Client: A tryptophan in a loop stands out at this site on the target, a polymerase nucleotidyl transferase domain-containing protein from Cyanophyceae.

The target sequence is: MGCSTAIRTIQDLQERRDELLAIFAKHGAHSVRIFGSVARGEATDKSDIDFLIDYDRNCTSAWFPGGLINDLESFLNSKVDITTVRGLSPLIAENVFQEAIEL

The starting design, an 84-residue minibinder, is: SPAAFLQEMIDEAESLARQNARKAKPLREQAAIVRSIKDGPVGEADALLERLRAVLENNSDLFPKTLREFQIGNTRAAIEQMKQ

The two are predicted to dock like this:
Amino acid sequence: MGCSTAIRTIQDLQERRDELLAIFAKHGAHSVRIFGSVARGEATDKSDIDFLIDYDRNCTSAWFPGGLINDLESFLNSKVDITTVRGLSPLIAENVFQEAIEL
Amino acid sequence: SPAAFLQEMIDEAESLARQNARKAKPLREQAAIVRSIKDGPVGEADALLERLRAVLENNSDLFPKTLREFQIGNTRAAIEQMKQ
């Protein structure tokens, strides 16, 4: 695909899997899954990339997950949204888990 | 300690503000509110927490939802420890 580096598909993310997992691990995050428009195959170049994660419960950083988001957005050149399993609203949890795709 | 945790929030926000002039005003405002919570009377802390929430929500293009939730939750936890 042409001149854009925009992330639109799961395959775009999987091509960078090892580098992405290293970024998540740097910030104490693991069990990384993709959901939302990318997971549904509906993403555009304007779409956020939605990640569902778990993280180390001993994470005491006052700015978490801001550093993770900054690093991911720099690497992917796209807006990123982080959702944690523990922070997932019960109203949407089943839908998120059904569409989520492991990175 | 709660004071050390809040100071870490302040330090990171001020560092980010120096790095990006476009984001600097809301980051400095966030840091100022957290400093008021850290250094001020604990009886005013809950009202200051709601002011923090408003700053984060009014600048949601700079503070993604999960970051806002963590900031509010962590600050609330620090306030609760300060009350004990």

How do the two fit together?

Consultant: That tryptophan is the target's W63, in a loop with S61, A62 and F64 that leads into a helix at P65. Side chains from the binder's first, second and fourth helices gather around it, and the fourth also reaches the target's strand residues I82 and T84. All structures and binding effects here are model predictions, so experiments might show something different.

Client: Round one is Q71I, in the binder's fourth helix. Does it reduce affinity for the target?

Consultant: Yes, it reduces predicted affinity sharply. Q71 hydrogen-bonds to the backbone of the target's A62 and rests against W63. With isoleucine, the binder has no reliably predicted placement, so there are no new contacts to compare. A bulky, branched side chain with no polar group may fit poorly beside the loop backbone. The starting sequence remains the working design, the one each replacement is made on and judged against.

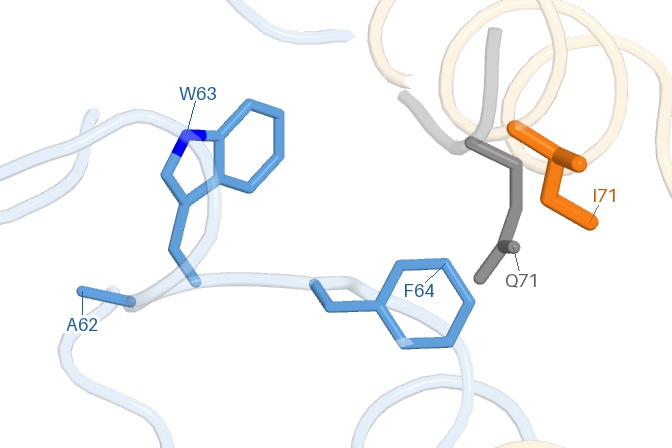
Q71I is shown with target residues A62, W63 and F64, the old side chain in gray, the new one in orange and the target's residues in blue. Here and below, any dashes link polar atoms that lie close in one sampled model; a bond that most other predictions lack is treated as absent in the text.

Client: Tighter or looser binding after F70K, one position earlier?

Consultant: Much looser, by prediction. The binder's F70 lies against a largely hydrophobic patch formed by the target's Y55, F64, P65 and T84. Lysine trades a flat ring for a flexible chain with a charged tip, which is probably costly to bury there. No dependable complex emerges, and F70 stays.

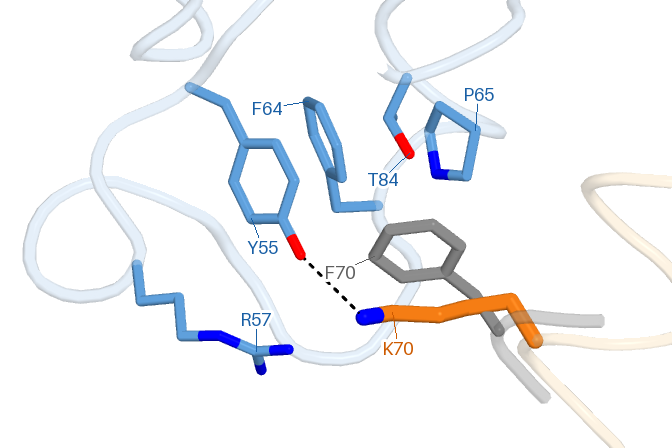
F70K is shown with the target's Y55, R57, F64, P65 and T84.

Client: Could F63V, in a binder loop, boost binding?

Consultant: No, it is predicted to reduce binding greatly. The binder's F63 leans on the target's W63, which shares its number by coincidence. The valine variant has no convincing bound arrangement. Valine may be too short to reach the tryptophan, or may support the binder's own loop less well, so the phenylalanine is kept.

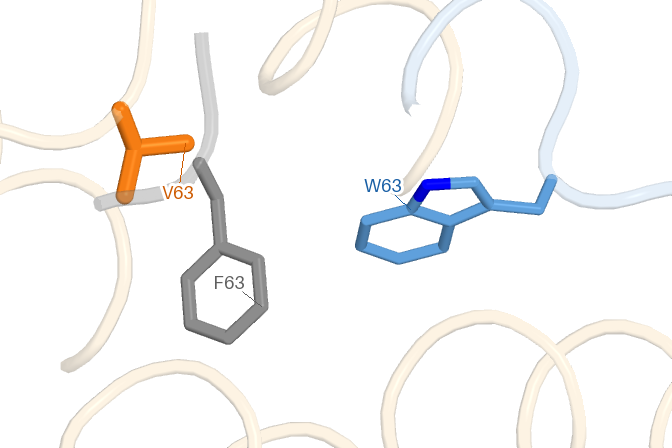
The binder's F63V is shown with the target's W63.

Client: How would you describe the impact of E8I, in the first helix?

Consultant: Strongly negative, the predictions say. The binder's E8 touches the target's A62 and hydrogen-bonds to its backbone. An isoleucine side chain cannot make that bond, which might contribute, but the variant's placement is too uncertain to establish a cause. The replacement is dropped.

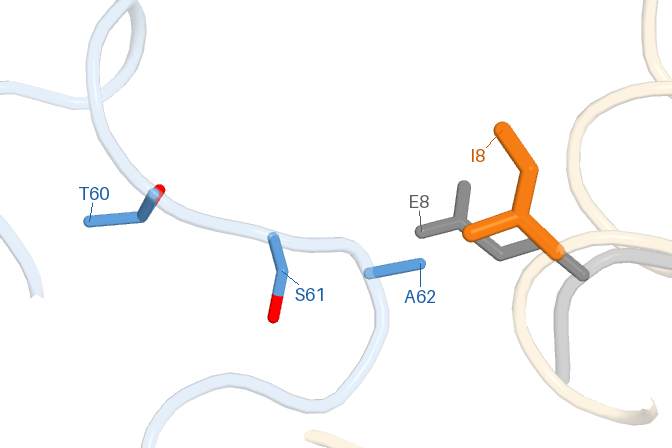
E8I is shown with the target's T60, S61 and A62.

Client: Does L16P, further along that helix, improve recognition of the target?

Consultant: No, predicted recognition worsens. The binder's L16 sits against the target's W63, whereas the proline variant settles into no trustworthy position. Proline lacks the backbone hydrogen that a helix uses for its internal bonding, so it plausibly distorts this stretch as well as removing the leucine's contact. The working design is unchanged.

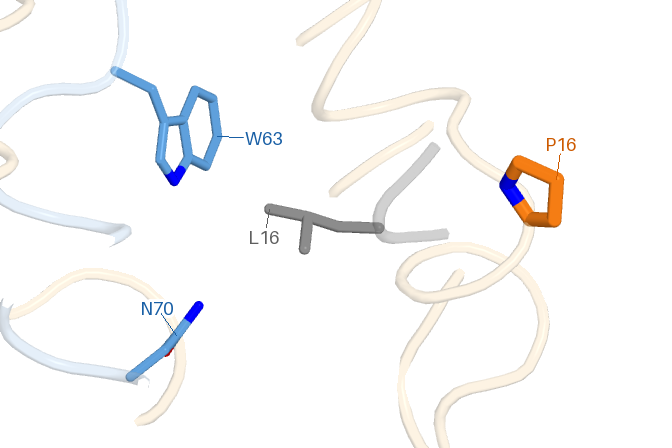
L16P is laid onto the earlier design's pose, with the target's W63 and N70.

Client: Round six is F70I. Does that reduce the binder's affinity?

Consultant: Yes, computed affinity falls steeply, and the binding geometry becomes unclear. Isoleucine is hydrophobic, so greasiness alone seems insufficient for the target's patch around Y55 and F64. The likely missing feature is the reach and broad face of the ring, which suit aromatic and proline neighbours. F70 is retained.

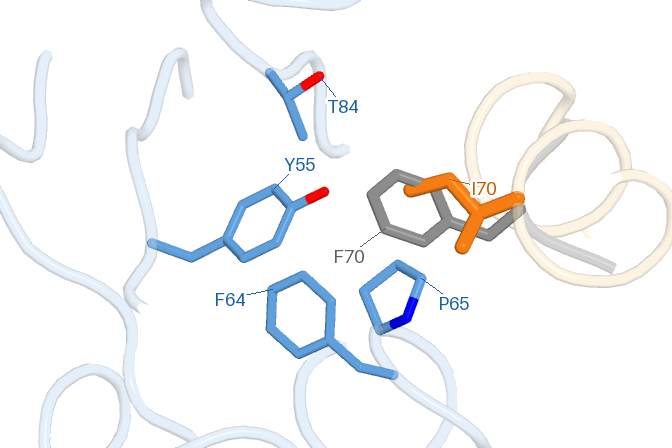
F70I is shown with the target's Y55, F64, P65 and T84.

Client: Is binding tighter or looser with E8D?

Consultant: Far looser in the prediction, with no well-defined complex. Aspartate keeps the negative charge but is one carbon shorter, so it may fail to reach the backbone of the target's A62 as glutamate does. In this design, charge alone apparently cannot stand in for E8, which stays.

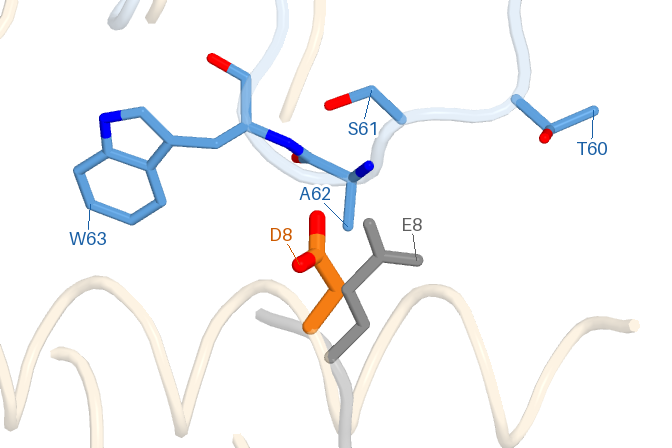
E8D is laid onto the earlier design's pose, with the target's T60, S61, A62 and W63.

Client: Could Q71T strengthen the binder's hold on the target?

Consultant: Yes, it is expected to boost binding greatly. Threonine gives up glutamine's hydrogen bond to the target's A62 and only grazes W63, so the gains appear elsewhere. The binder's E12 now hydrogen-bonds to the target's S61 and the backbone of W63, and binder L16 meets target N70, although binder T66 loses its contact with target P65.

My inference is that a small polar residue lets the target's loop settle against the first helix. Isoleucine branches in the same way but is larger and nonpolar, which could explain its opposite result. Q71T enters the working design.

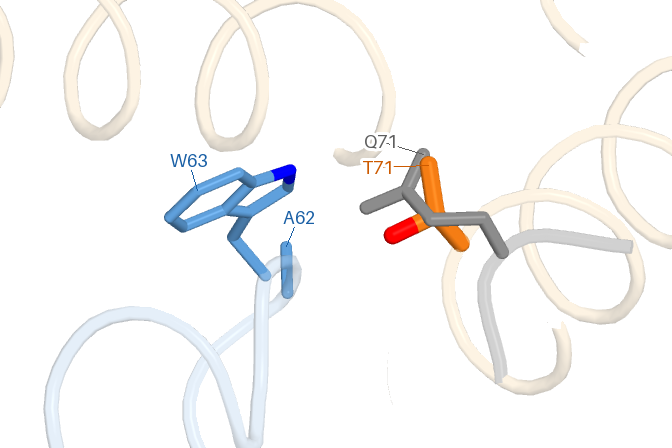
Q71T is shown with the target's A62 and W63.

Client: What impact does A31V, in the second helix, have on binding?

Consultant: A positive one, according to the predictions. Neither alanine nor valine here keeps any lasting contact with the target. Elsewhere, the binder's T71 gains a hydrogen bond to the target's W63, while E12 loses its bond to that residue's backbone. These shifts don't clearly explain the gain, though valine might improve packing within the binder. The working design now carries A31V/Q71T.

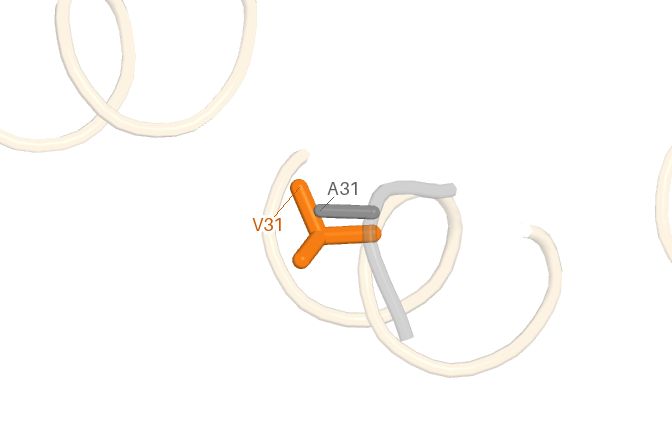
A31V is shown with no target residue close enough to be drawn.

Client: Does L16V confer better recognition of the target?

Consultant: Yes, modelled recognition improves. Valine touches the target's W63 and N70, just as leucine does. Around it, binder Q19 gains a hydrogen bond to N70, T71 nestles against W63, and E12 exchanges a bond to the backbone of target A62 for one to the backbone of W63. The shorter side chain may allow a closer approach while preserving the helical bonding that proline would interrupt. The working design becomes L16V/A31V/Q71T.

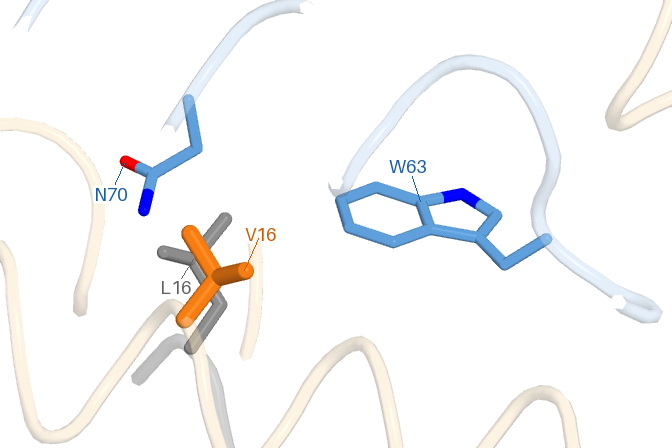
L16V is shown with the target's W63 and N70.

Client: Round eleven is F70L. Does it lower affinity?

Consultant: Yes, predicted affinity drops. Leucine still reaches the target's F64 but loses Y55, P65 and T84, and the binder's N74 no longer hydrogen-bonds to the backbone of target A62. This supports the idea that the ring spans a patch that smaller aliphatic side chains cannot cover. The loss is milder than with isoleucine, but the working design has changed in between, so they aren't directly comparable. F70 stays.

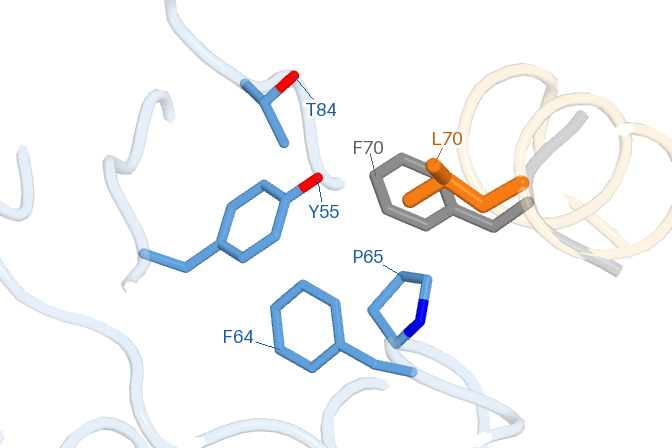
F70L is shown with the target's Y55, F64, P65 and T84.

Client: Tighter or looser after Q30M, in the second helix?

Consultant: Neither, really, as computed. Glutamine and methionine both lie against the target's W63, and an added contact between the binder's M9 and that ring brings no clear benefit. Their similar length may matter more here than their different polarity. The working design keeps Q30.

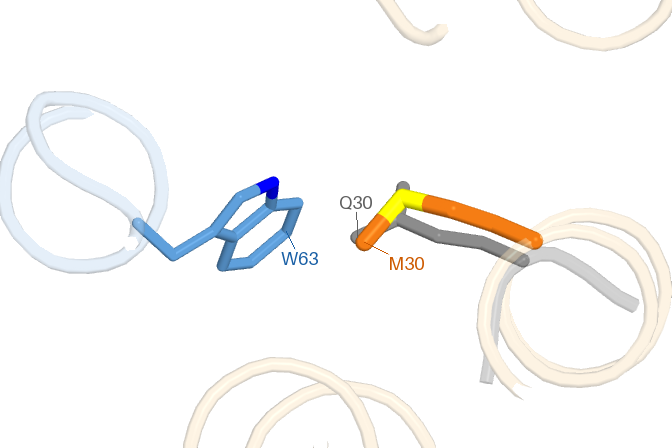
Q30M is shown with the target's W63.

Client: Could E12M, in the first helix, boost binding?

Consultant: No, it is predicted to weaken binding. Methionine touches the target's S61 and W63, and the binder's M9 again picks up W63, but glutamate's hydrogen bonds to S61 and the W63 backbone disappear. This edge of the loop offers polar partners, and nonpolar contact apparently doesn't compensate for losing them. E12 is kept.

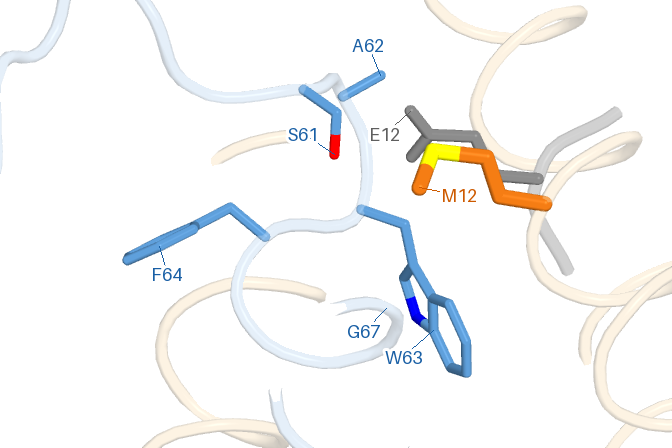
E12M is shown with the target's S61, A62, W63, F64 and G67.

Client: How would you describe the effect of E8N?

Consultant: Negligible, on these predictions. Asparagine only brushes the target's A62, and the hydrogen bonds to its backbone from binder positions 8 and 74 are lost. So E8's bond looks dispensable here, despite the earlier results with isoleucine and aspartate. The working design may now tolerate its loss, or a neutral polar side chain may simply fit better than those two; the variants don't separate these explanations. E8N isn't carried forward.

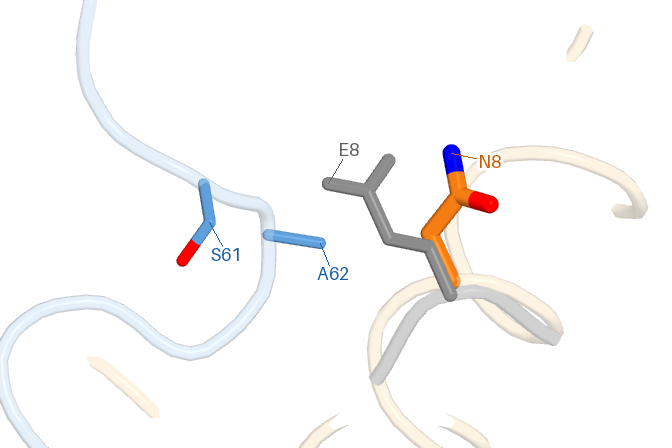
E8N is shown with the target's S61 and A62.

Client: Does D61E, in a binder loop, improve recognition?

Consultant: No, predicted recognition is essentially unaffected. This binder residue hydrogen-bonds to the target's K79 through its own backbone both before and after, which probably explains why a longer side chain matters little. New contacts from binder M9 to target W63 and binder T66 to target I82 make no evident difference. D61 remains.

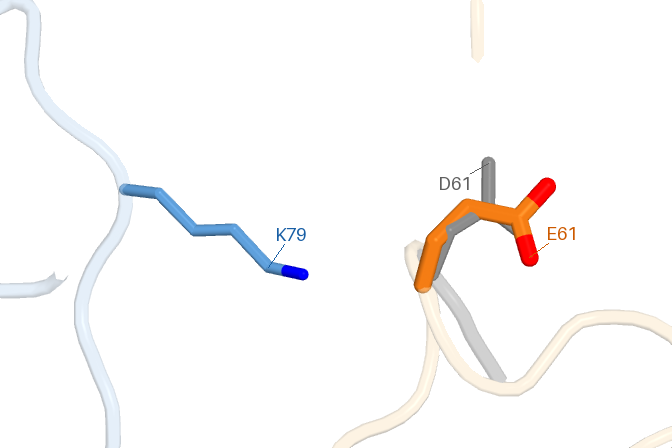
The binder's D61E is shown with the target's K79.

Client: Does F5V, early in the first helix, reduce affinity?

Consultant: No, it leaves computed affinity about where it is. The binder's F5 rests on the target's A62, which valine scarcely reaches. Binder E8 and E12 lose their bonds to the backbones of A62 and W63, respectively, while M9 gains contact with W63. The changes may offset one another, but the contacts don't settle that. F5 is retained.

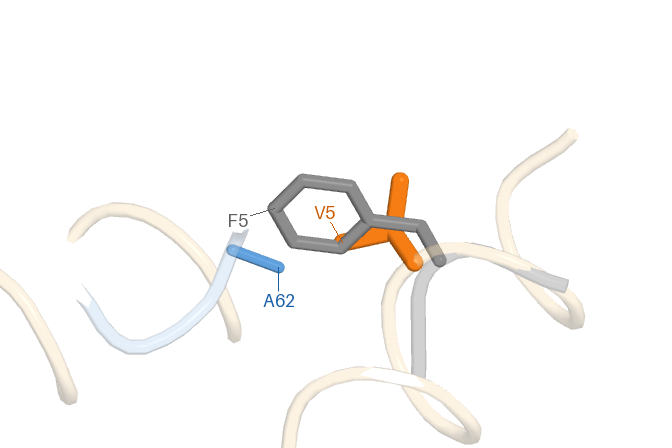
F5V is shown with the target's A62.

Client: Which design comes out best overall?

Consultant: The one carrying L16V/A31V/Q71T, which is predicted to bind far better than the start and has a confidently modelled interface.

Its sequence is: SPAAFLQEMIDEAESVARQNARKAKPLREQVAIVRSIKDGPVGEADALLERLRAVLENNSDLFPKTLREFTIGNTRAAIEQMKQ

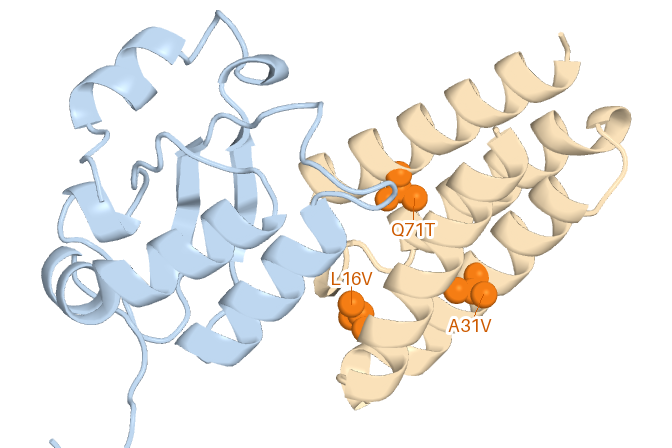
The whole final complex is shown with the target in pale blue, the binder in pale orange and the side chains that differ from the start as orange spheres.

Client: So what does this target want from a binder?

Consultant: The predictions favor a close fit around the target's W63, lined by binder residues including A13, V16, L27, Q30 and L67. They prefer small, polar threonine at binder position 71 and compact, hydrophobic valine at 16, with valine at 31 helping indirectly. They also favor an aromatic ring at 70 to span the target's Y55, F64, P65 and T84, and a hydrogen-bonding glutamate at 12 for the target's S61 and loop backbone.

They disfavor lysine, isoleucine or leucine at binder position 70, isoleucine at 71, proline at 16 and methionine at 12. Valine at 63 and isoleucine or aspartate at 8 are also costly, at least in the starting design. There is more latitude for F5V, E8N, Q30M and D61E, each of which, taken alone, leaves the best design's predicted binding about level.